# A nanobody against a RusA family endodeoxyribonuclease

The most distinctive residue of this site is a helical tyrosine, with several of the nanobody's side chains gathered against it. It belongs to a RusA family crossover junction endodeoxyribonuclease from Clostridioides mangenotii, and the sequence used may cover just one domain.

Target: MKVEFTIPGECVSKDRPRFNNGHARTTDKTRYFEQSIKYLYGKRHYFEGLIIVSIDIYSKKPKNPSYIRPTKKDIDNMVKAVLDGLNGKAFKDDRYICELHASKHYSNDPRVEVTIEDLI

Starting nanobody: QVQLQESGGGLVQPGGSLRLSCAASGSIEDIPLFGWYRQAPGKQREQVATIIPEDFTNYADSVKGRFTISRDNAKNTVYLQMNSLKPEDTAVYYCNAVEPTYYGSNKSSWGQGTQVTVSS

Folding the sequences together gives this model.
């Protein structure tokens, strides 16, 4: 089984838990992003086995980019936000991801493209 | 696929208000994501505001505190209340609906747009 799925808009970067009186917390933008993923995934296939996940992130190009690819947000934190949105909705737990591919790019159409596929 | 028709654009002085309406061809109850986008001449289309179920909303920084997105499922209509309008808000405004699919990419539906002009 293979699911291809697009999340419109800018990807967030998941903040590391710390600060704010020593308590970890999720920002409103992160909470919105994760919730939007759950609604946009909808009633698509629920994966019950080992999976391969690909996440391609497209960000708006700034006026004067220093590089041909985005560098402002760490890709691992962006991937974390996407996976947390999918967790419990597309699959039980991200521990079943045996292969993970990620990329980040500039685009005039900011979005995240996600592919989830059974290993076997 | 849902059809969308925007209305409520026009000419307004700086500091003024407008309310845009986006009428859908059918029930919007099961559509998880609506957005308002805008495009000024010679510029890329940009996301202005989005709304998901439970009236969870997200805004571009440039409009936060001035614009309010809302939805009325009984009237199959999405609104954008625009207050404290500035010349920089001049653009064609588009309504967007994003519907999940079971196997494929999400379906994205766009209206034809309504012109908003903020000029003294």
């Amino acid at each position: 089984m293979k699911v291809e799925f697009t999340i419109p808009g800018e990807c967030v970067s998941k903040d590391r838990p710390r600060f704010n009186n020593g308590h970890a917390r999720t920002t409103d933008k992160t909470r919105y992003f994760e919730q939007s993923i759950k609604y946009l995934y909808g009633k698509r296939h629920y994966f019950e086995g080992l999976i391969i996940v690909s996440i391609d992130i497209y960000s708006k190009k700034p006026k004067n980019p220093s590089y041909i690819r985005p560098t402002k947000k760490d890709i691992d934190n962006m991937v974390k936000a996407v996976l947390d949105g999918l967790n419990g909705k597309a699959f039980k737990d991200d521990r079943y991801i045996c292969e993970l591919h990620a990329s980040k790019h500039y685009s005039n159409d900011p979005r995240v493209e996600v592919t989830i596929e059974d290993l076997i | 696929q849902v059809q969308l028709q925007e209305s409520g654009g026009g000419l307004v002085q700086p500091g003024g208000s407008l309310r845009l309406s986006c009428a859908a061809s059918g029930s919007i109850e099961d559509i998880p994501l609506f957005g308002w986008y805008r495009q000024a001449p010679g510029k890329q289309r940009e996301q202005v505001a989005t709304i998901i179920p439970e009236d969870f909303t997200n805004y571009a920084d440039s409009v936060k505190g001035r614009f309010t997105i809302s939805r009325d499922n009984a009237k199959n209509t999405v609104y954008l209340q625009m207050n404290s309008l500035k010349p920089e808000d001049t653009a064609v405004y588009y309504c967007n609906a994003v519907e999940p699919t079971y196997y494929g990419s999400n379906k994205s539906s766009w209206g034809q747009g309504t012109q908003v002009t903020v000029s003294s």

Every structure here was modelled, and every gain or loss in binding is a prediction from those models, not a measurement. Numbering runs sequentially along each chain, without an antibody scheme.

That tyrosine, target Y39, shared a helical face with target K29, R31, Y32, Q35, S36 and L40. The binder's CDR1 and CDR2 covered this face, while CDR3 reached the target loop carrying K43 and R44. All swaps were in the binder, and the starting design was the first running best.

## CDR1 and CDR2 on the helical face

Trial 1 combined P53S+F56W+T101S. In CDR2, P53 had rested on target Y39 and F56 on target R31, Y32 and Q35, while the backbone of CDR3's T101 hydrogen-bonded to target R44. The result was a large predicted loss. The model found no reliable placement for the binder, and the blame could not be pinned on any one swap.

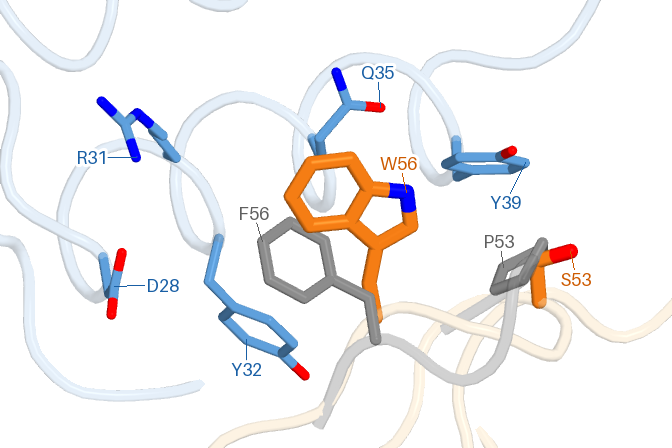
F56W and P53S near target R31, Y32, Q35 and Y39, with old side chains in gray, new ones in orange and target residues in blue. Only one of the repeated predictions is pictured each time, with dashes for its possible hydrogen bonds; the text follows the consensus of the predictions, so the two can differ.

Trial 2 tried L33I, at a CDR1 leucine lying against target P8 and L40. Predicted binding fell sharply. Isoleucine touched target S36, Y39 and L40 but no longer P8, and binder T101 picked up a hydrogen bond to target R44. Isoleucine branches nearer the backbone than leucine, which probably made it a poorer shape for reaching P8.

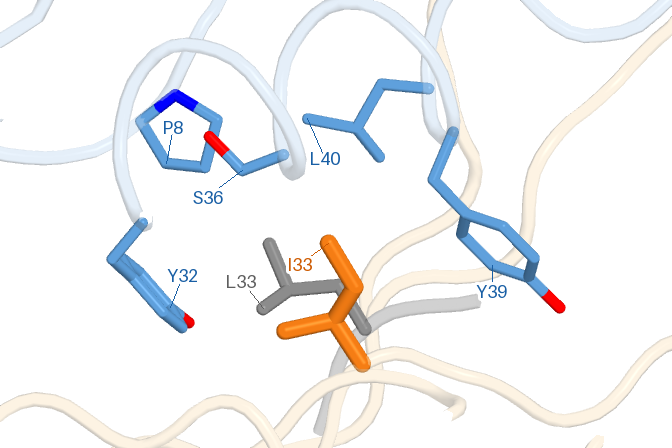
L33I among target P8, Y32, S36, Y39 and L40.

Trial 3, L33P, replaced the same leucine between target P8 and L40. This too was a large predicted loss, with no dependable pose. Proline is short and restricts the backbone, so it may have both left a gap and bent CDR1.

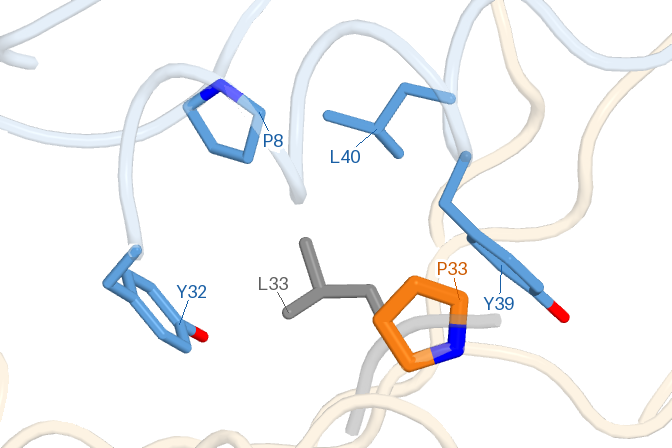
L33P with target P8, Y32, Y39 and L40.

Trial 4 made N58K in CDR2, where the asparagine had hydrogen-bonded to target K29 and leaned on target Y32. A heavy predicted loss followed, and the binding mode became uncertain. Lysine cannot accept a hydrogen bond from K29, and the like charges presumably repelled.

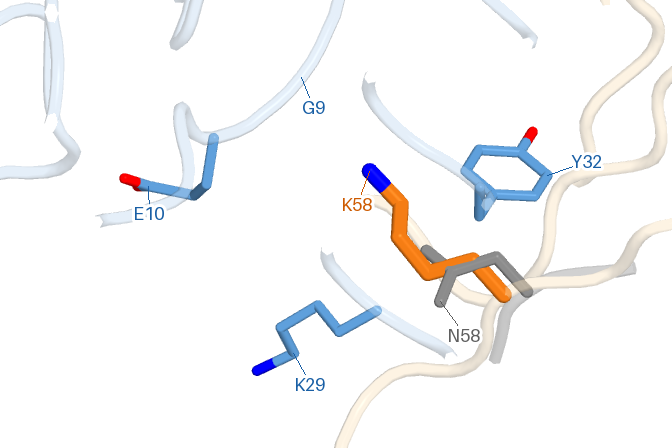
N58K near target G9, E10, K29 and Y32.

## CDR3 and the target's R44 loop

In trial 5, N106D changed an asparagine that had hydrogen-bonded to target R44 and the backbone of target T6. It came out as a clear predicted loss. Aspartate formed a salt bridge with R44, but the T6 bond disappeared, as did binder G104's backbone bond to R44 and binder F56's contact with target R31. A likely reading is that the site suited an amide, which can donate hydrogen bonds as well as accept them.

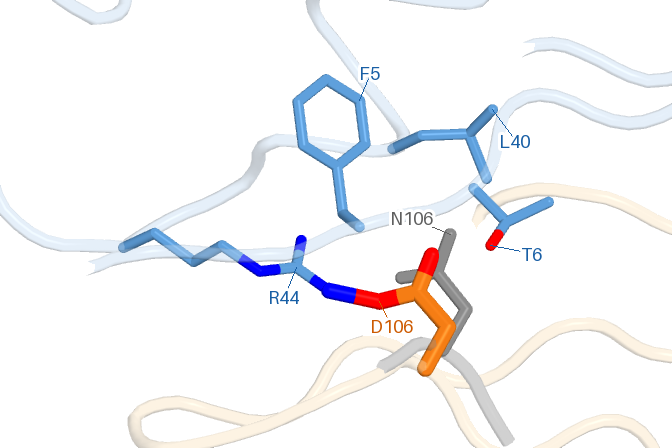
N106D with target F5, T6, L40 and R44.

Trial 6 was T101R, at the threonine whose backbone bonded to target R44. It brought a predicted gain and became the running best. The backbone bond stayed, and binder N106 switched from the backbone of target T6 to that of target L40. The arginine side chain found no partner of its own, so the benefit may have come from a shift in CDR3.

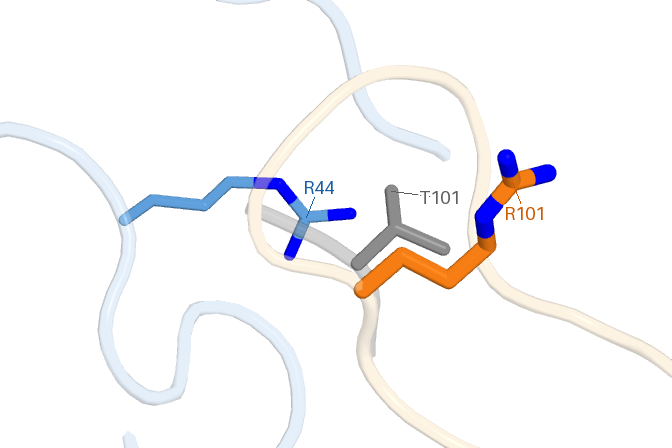
T101R beside target R44.

## Back along the helix

Trial 7 introduced I52V into CDR2, where isoleucine had nestled among target Y32, Q35, S36 and Y39. Removing that single carbon caused a large predicted loss. Valine no longer reached Q35, and binder I51 lost a backbone hydrogen bond to target Y32, though binder T50 now pressed against that ring. The fit here appeared to be very exact.

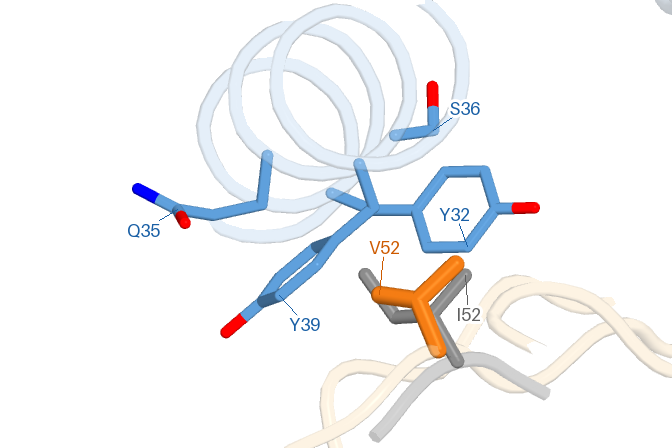
I52V among target Y32, Q35, S36 and Y39.

Trial 8, L33D, returned to the leucine against target P8 and L40. The predicted loss was severe, and no trustworthy complex emerged. Burying a short, charged side chain against nonpolar residues probably cost hydration with nothing in return.

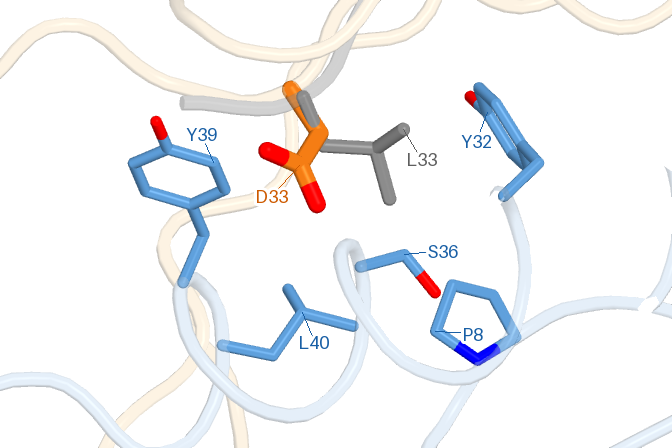
L33D laid onto the earlier design's pose, with target P8, Y32, S36, Y39 and L40.

## CDR2 and CDR3 across the site

Trial 9 joined N58K+R101K+N106Y. N58 had contacted target K29 and Y32, R101's backbone had bonded to target R44, and N106 to R44 and the backbone of target L40. Together the swaps gave a large predicted loss, without a credible pose. N58K had done as much alone, so little could be learned about the other two.

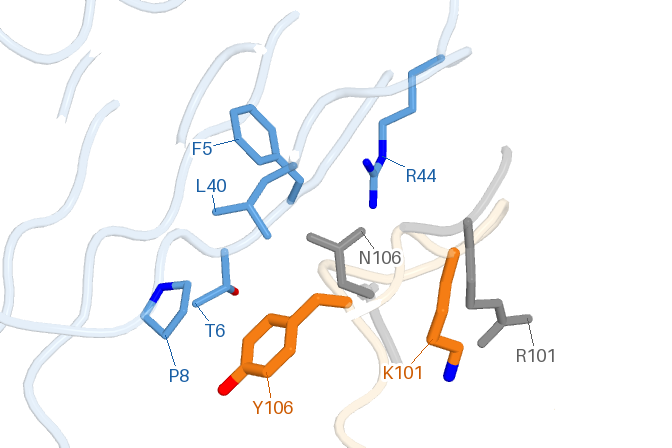
N106Y and R101K with target F5, T6, P8, L40 and R44.

Trial 10 tested S105N, at a CDR3 serine that had only grazed target E4 and R44. A predicted gain made this the running best, on top of T101R. Asparagine settled against target F5 and hydrogen-bonded to both the backbone and side chain of target T6. Its longer amide plausibly reached a strand that serine could not.

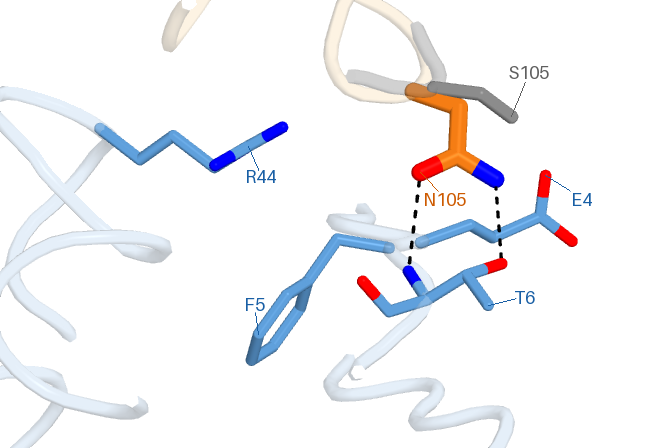
S105N with target E4, F5, T6 and R44.

Trial 11 made E54D, at a CDR2 glutamate without a consistent target partner. Predicted binding was essentially unchanged, and the running best stood. Aspartate also made no lasting contact, as might be expected of an exposed position keeping its charge.

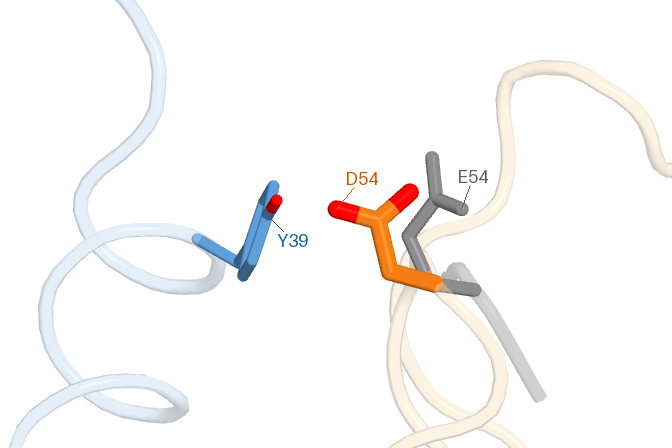
E54D near target Y39.

In trial 12, P100A replaced a CDR3 proline that had lightly brushed target Y39, L40 and G42. The design suffered a large predicted loss. Alanine did sit against L40, but binder I51, F56 and Y102 lost contacts with target Y32, R31 and R44, respectively. Such scattered effects suggested that proline had been holding the loop in shape.

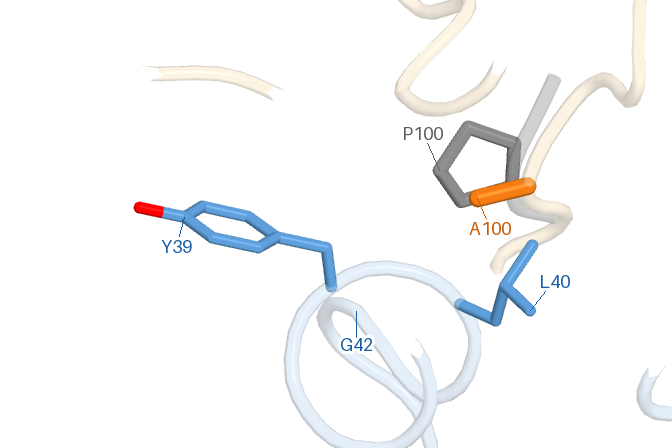
P100A with target Y39, L40 and G42.

Trial 13, G104R, put a side chain on the CDR3 glycine whose backbone bonded to target R44. A clear predicted loss resulted. The bond survived, so the contacts offered no explanation, though the loop may have needed glycine's conformational freedom.

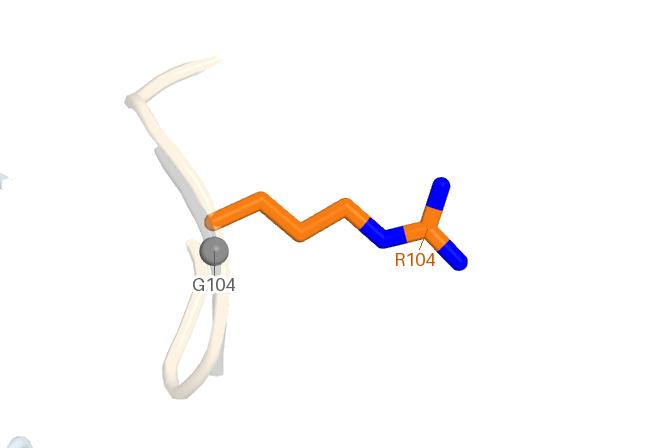
G104R, with no target residue close enough to be drawn.

## Around the target's Y39

Trial 14 applied P53V to the CDR2 proline resting on target Y39. Predicted binding dropped steeply. Valine still touched Y39, but binder I51's backbone bond to target Y32 was gone. Proline had probably shaped CDR2 as well as covering the ring.

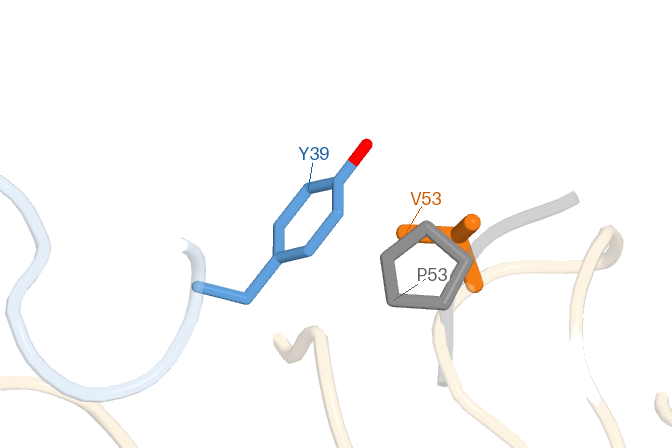
P53V beside target Y39.

Trial 15 combined P32A+L33M+E54D. Binder P32 in CDR1 had touched target Y39, L33 had met target P8 and L40, and E54 had lacked a regular partner. The set earned a predicted gain and became the running best. Alanine contacted both Y39 and L40, methionine kept P8 and L40, and aspartate now lay against Y39. Binder I51's bond to target Y32 was lost here too, so it was evidently dispensable. E54D alone had been neutral, which hinted at better CDR1 packing, but no single swap could be credited.

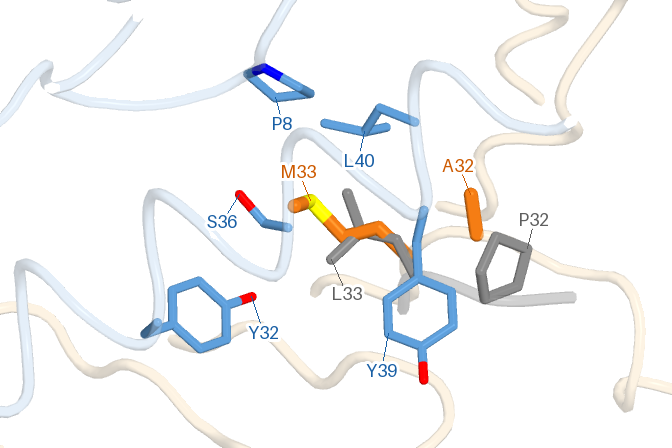
L33M and P32A with target P8, Y32, S36, Y39 and L40.

Trial 16 made I52Y+Y102E+N105H. I52 had sat among target Y32, Q35, S36 and Y39, and CDR3's Y102 along target K43, R44 and H45, while N105 by then only skimmed target E4, F5, T6 and R44. The outcome was a large predicted loss. The new tyrosine traded target Y32 and Q35 for L40, glutamate scarcely reached K43 and R44, and histidine touched E4. Binder P53 and F56 made new contacts with target Y39, but binder A32, M33 and T50 lost theirs with target Y39, L40 and Y32, respectively. The bulky ring may have displaced the binder, though none of these swaps was tested alone.

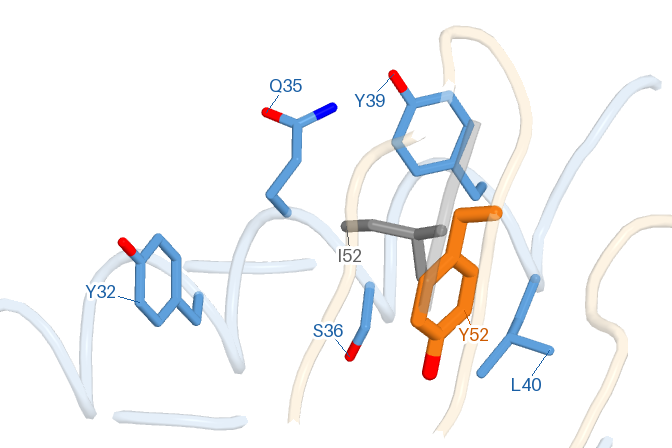
I52Y among target Y32, Q35, S36, Y39 and L40.

## The whole interface

The best design came from trial 15 and carried P32A+L33M+E54D+T101R+S105N. It showed a large predicted gain over the start, with a confidently modelled interface.

Final nanobody: QVQLQESGGGLVQPGGSLRLSCAASGSIEDIAMFGWYRQAPGKQREQVATIIPDDFTNYADSVKGRFTISRDNAKNTVYLQMNSLKPEDTAVYYCNAVEPRYYGNNKSSWGQGTQVTVSS

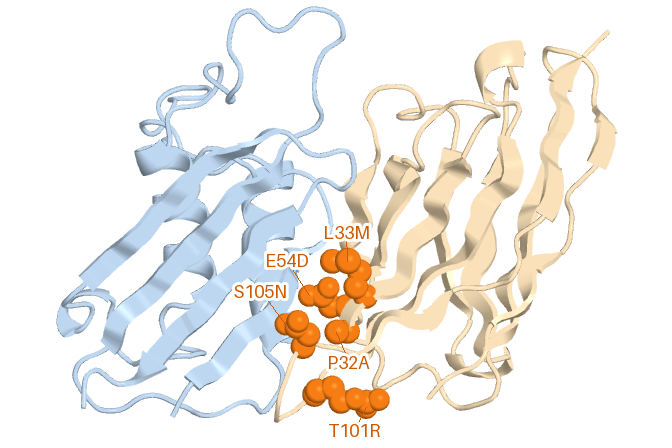
The final complex, with the target in pale blue, the binder in pale orange and side chains that differ from the start as orange spheres.

On the target's helical face, the predictions favored closely fitted nonpolar side chains: binder I52 between target Y32 and Y39, binder P53 on Y39, and leucine or methionine at binder 33 spanning target P8 and L40. Methionine was seen only together with A32 and D54. Beside target K29, they favored the neutral amide of binder N58.

Around target R44, they favored a CDR3 with P100 and G104 intact, R101 bonding through its backbone, and asparagines at 105 and 106, although N105's contacts faded in the final model. Binder F56 and Y102 supplied aromatic packing but were never tested singly.

The changes to avoid, going by these predictions, were shortening binder I52, putting isoleucine, proline or aspartate at 33, placing lysine opposite target K29, replacing binder P53, P100 or G104, and trading the amide of N106 for a salt bridge.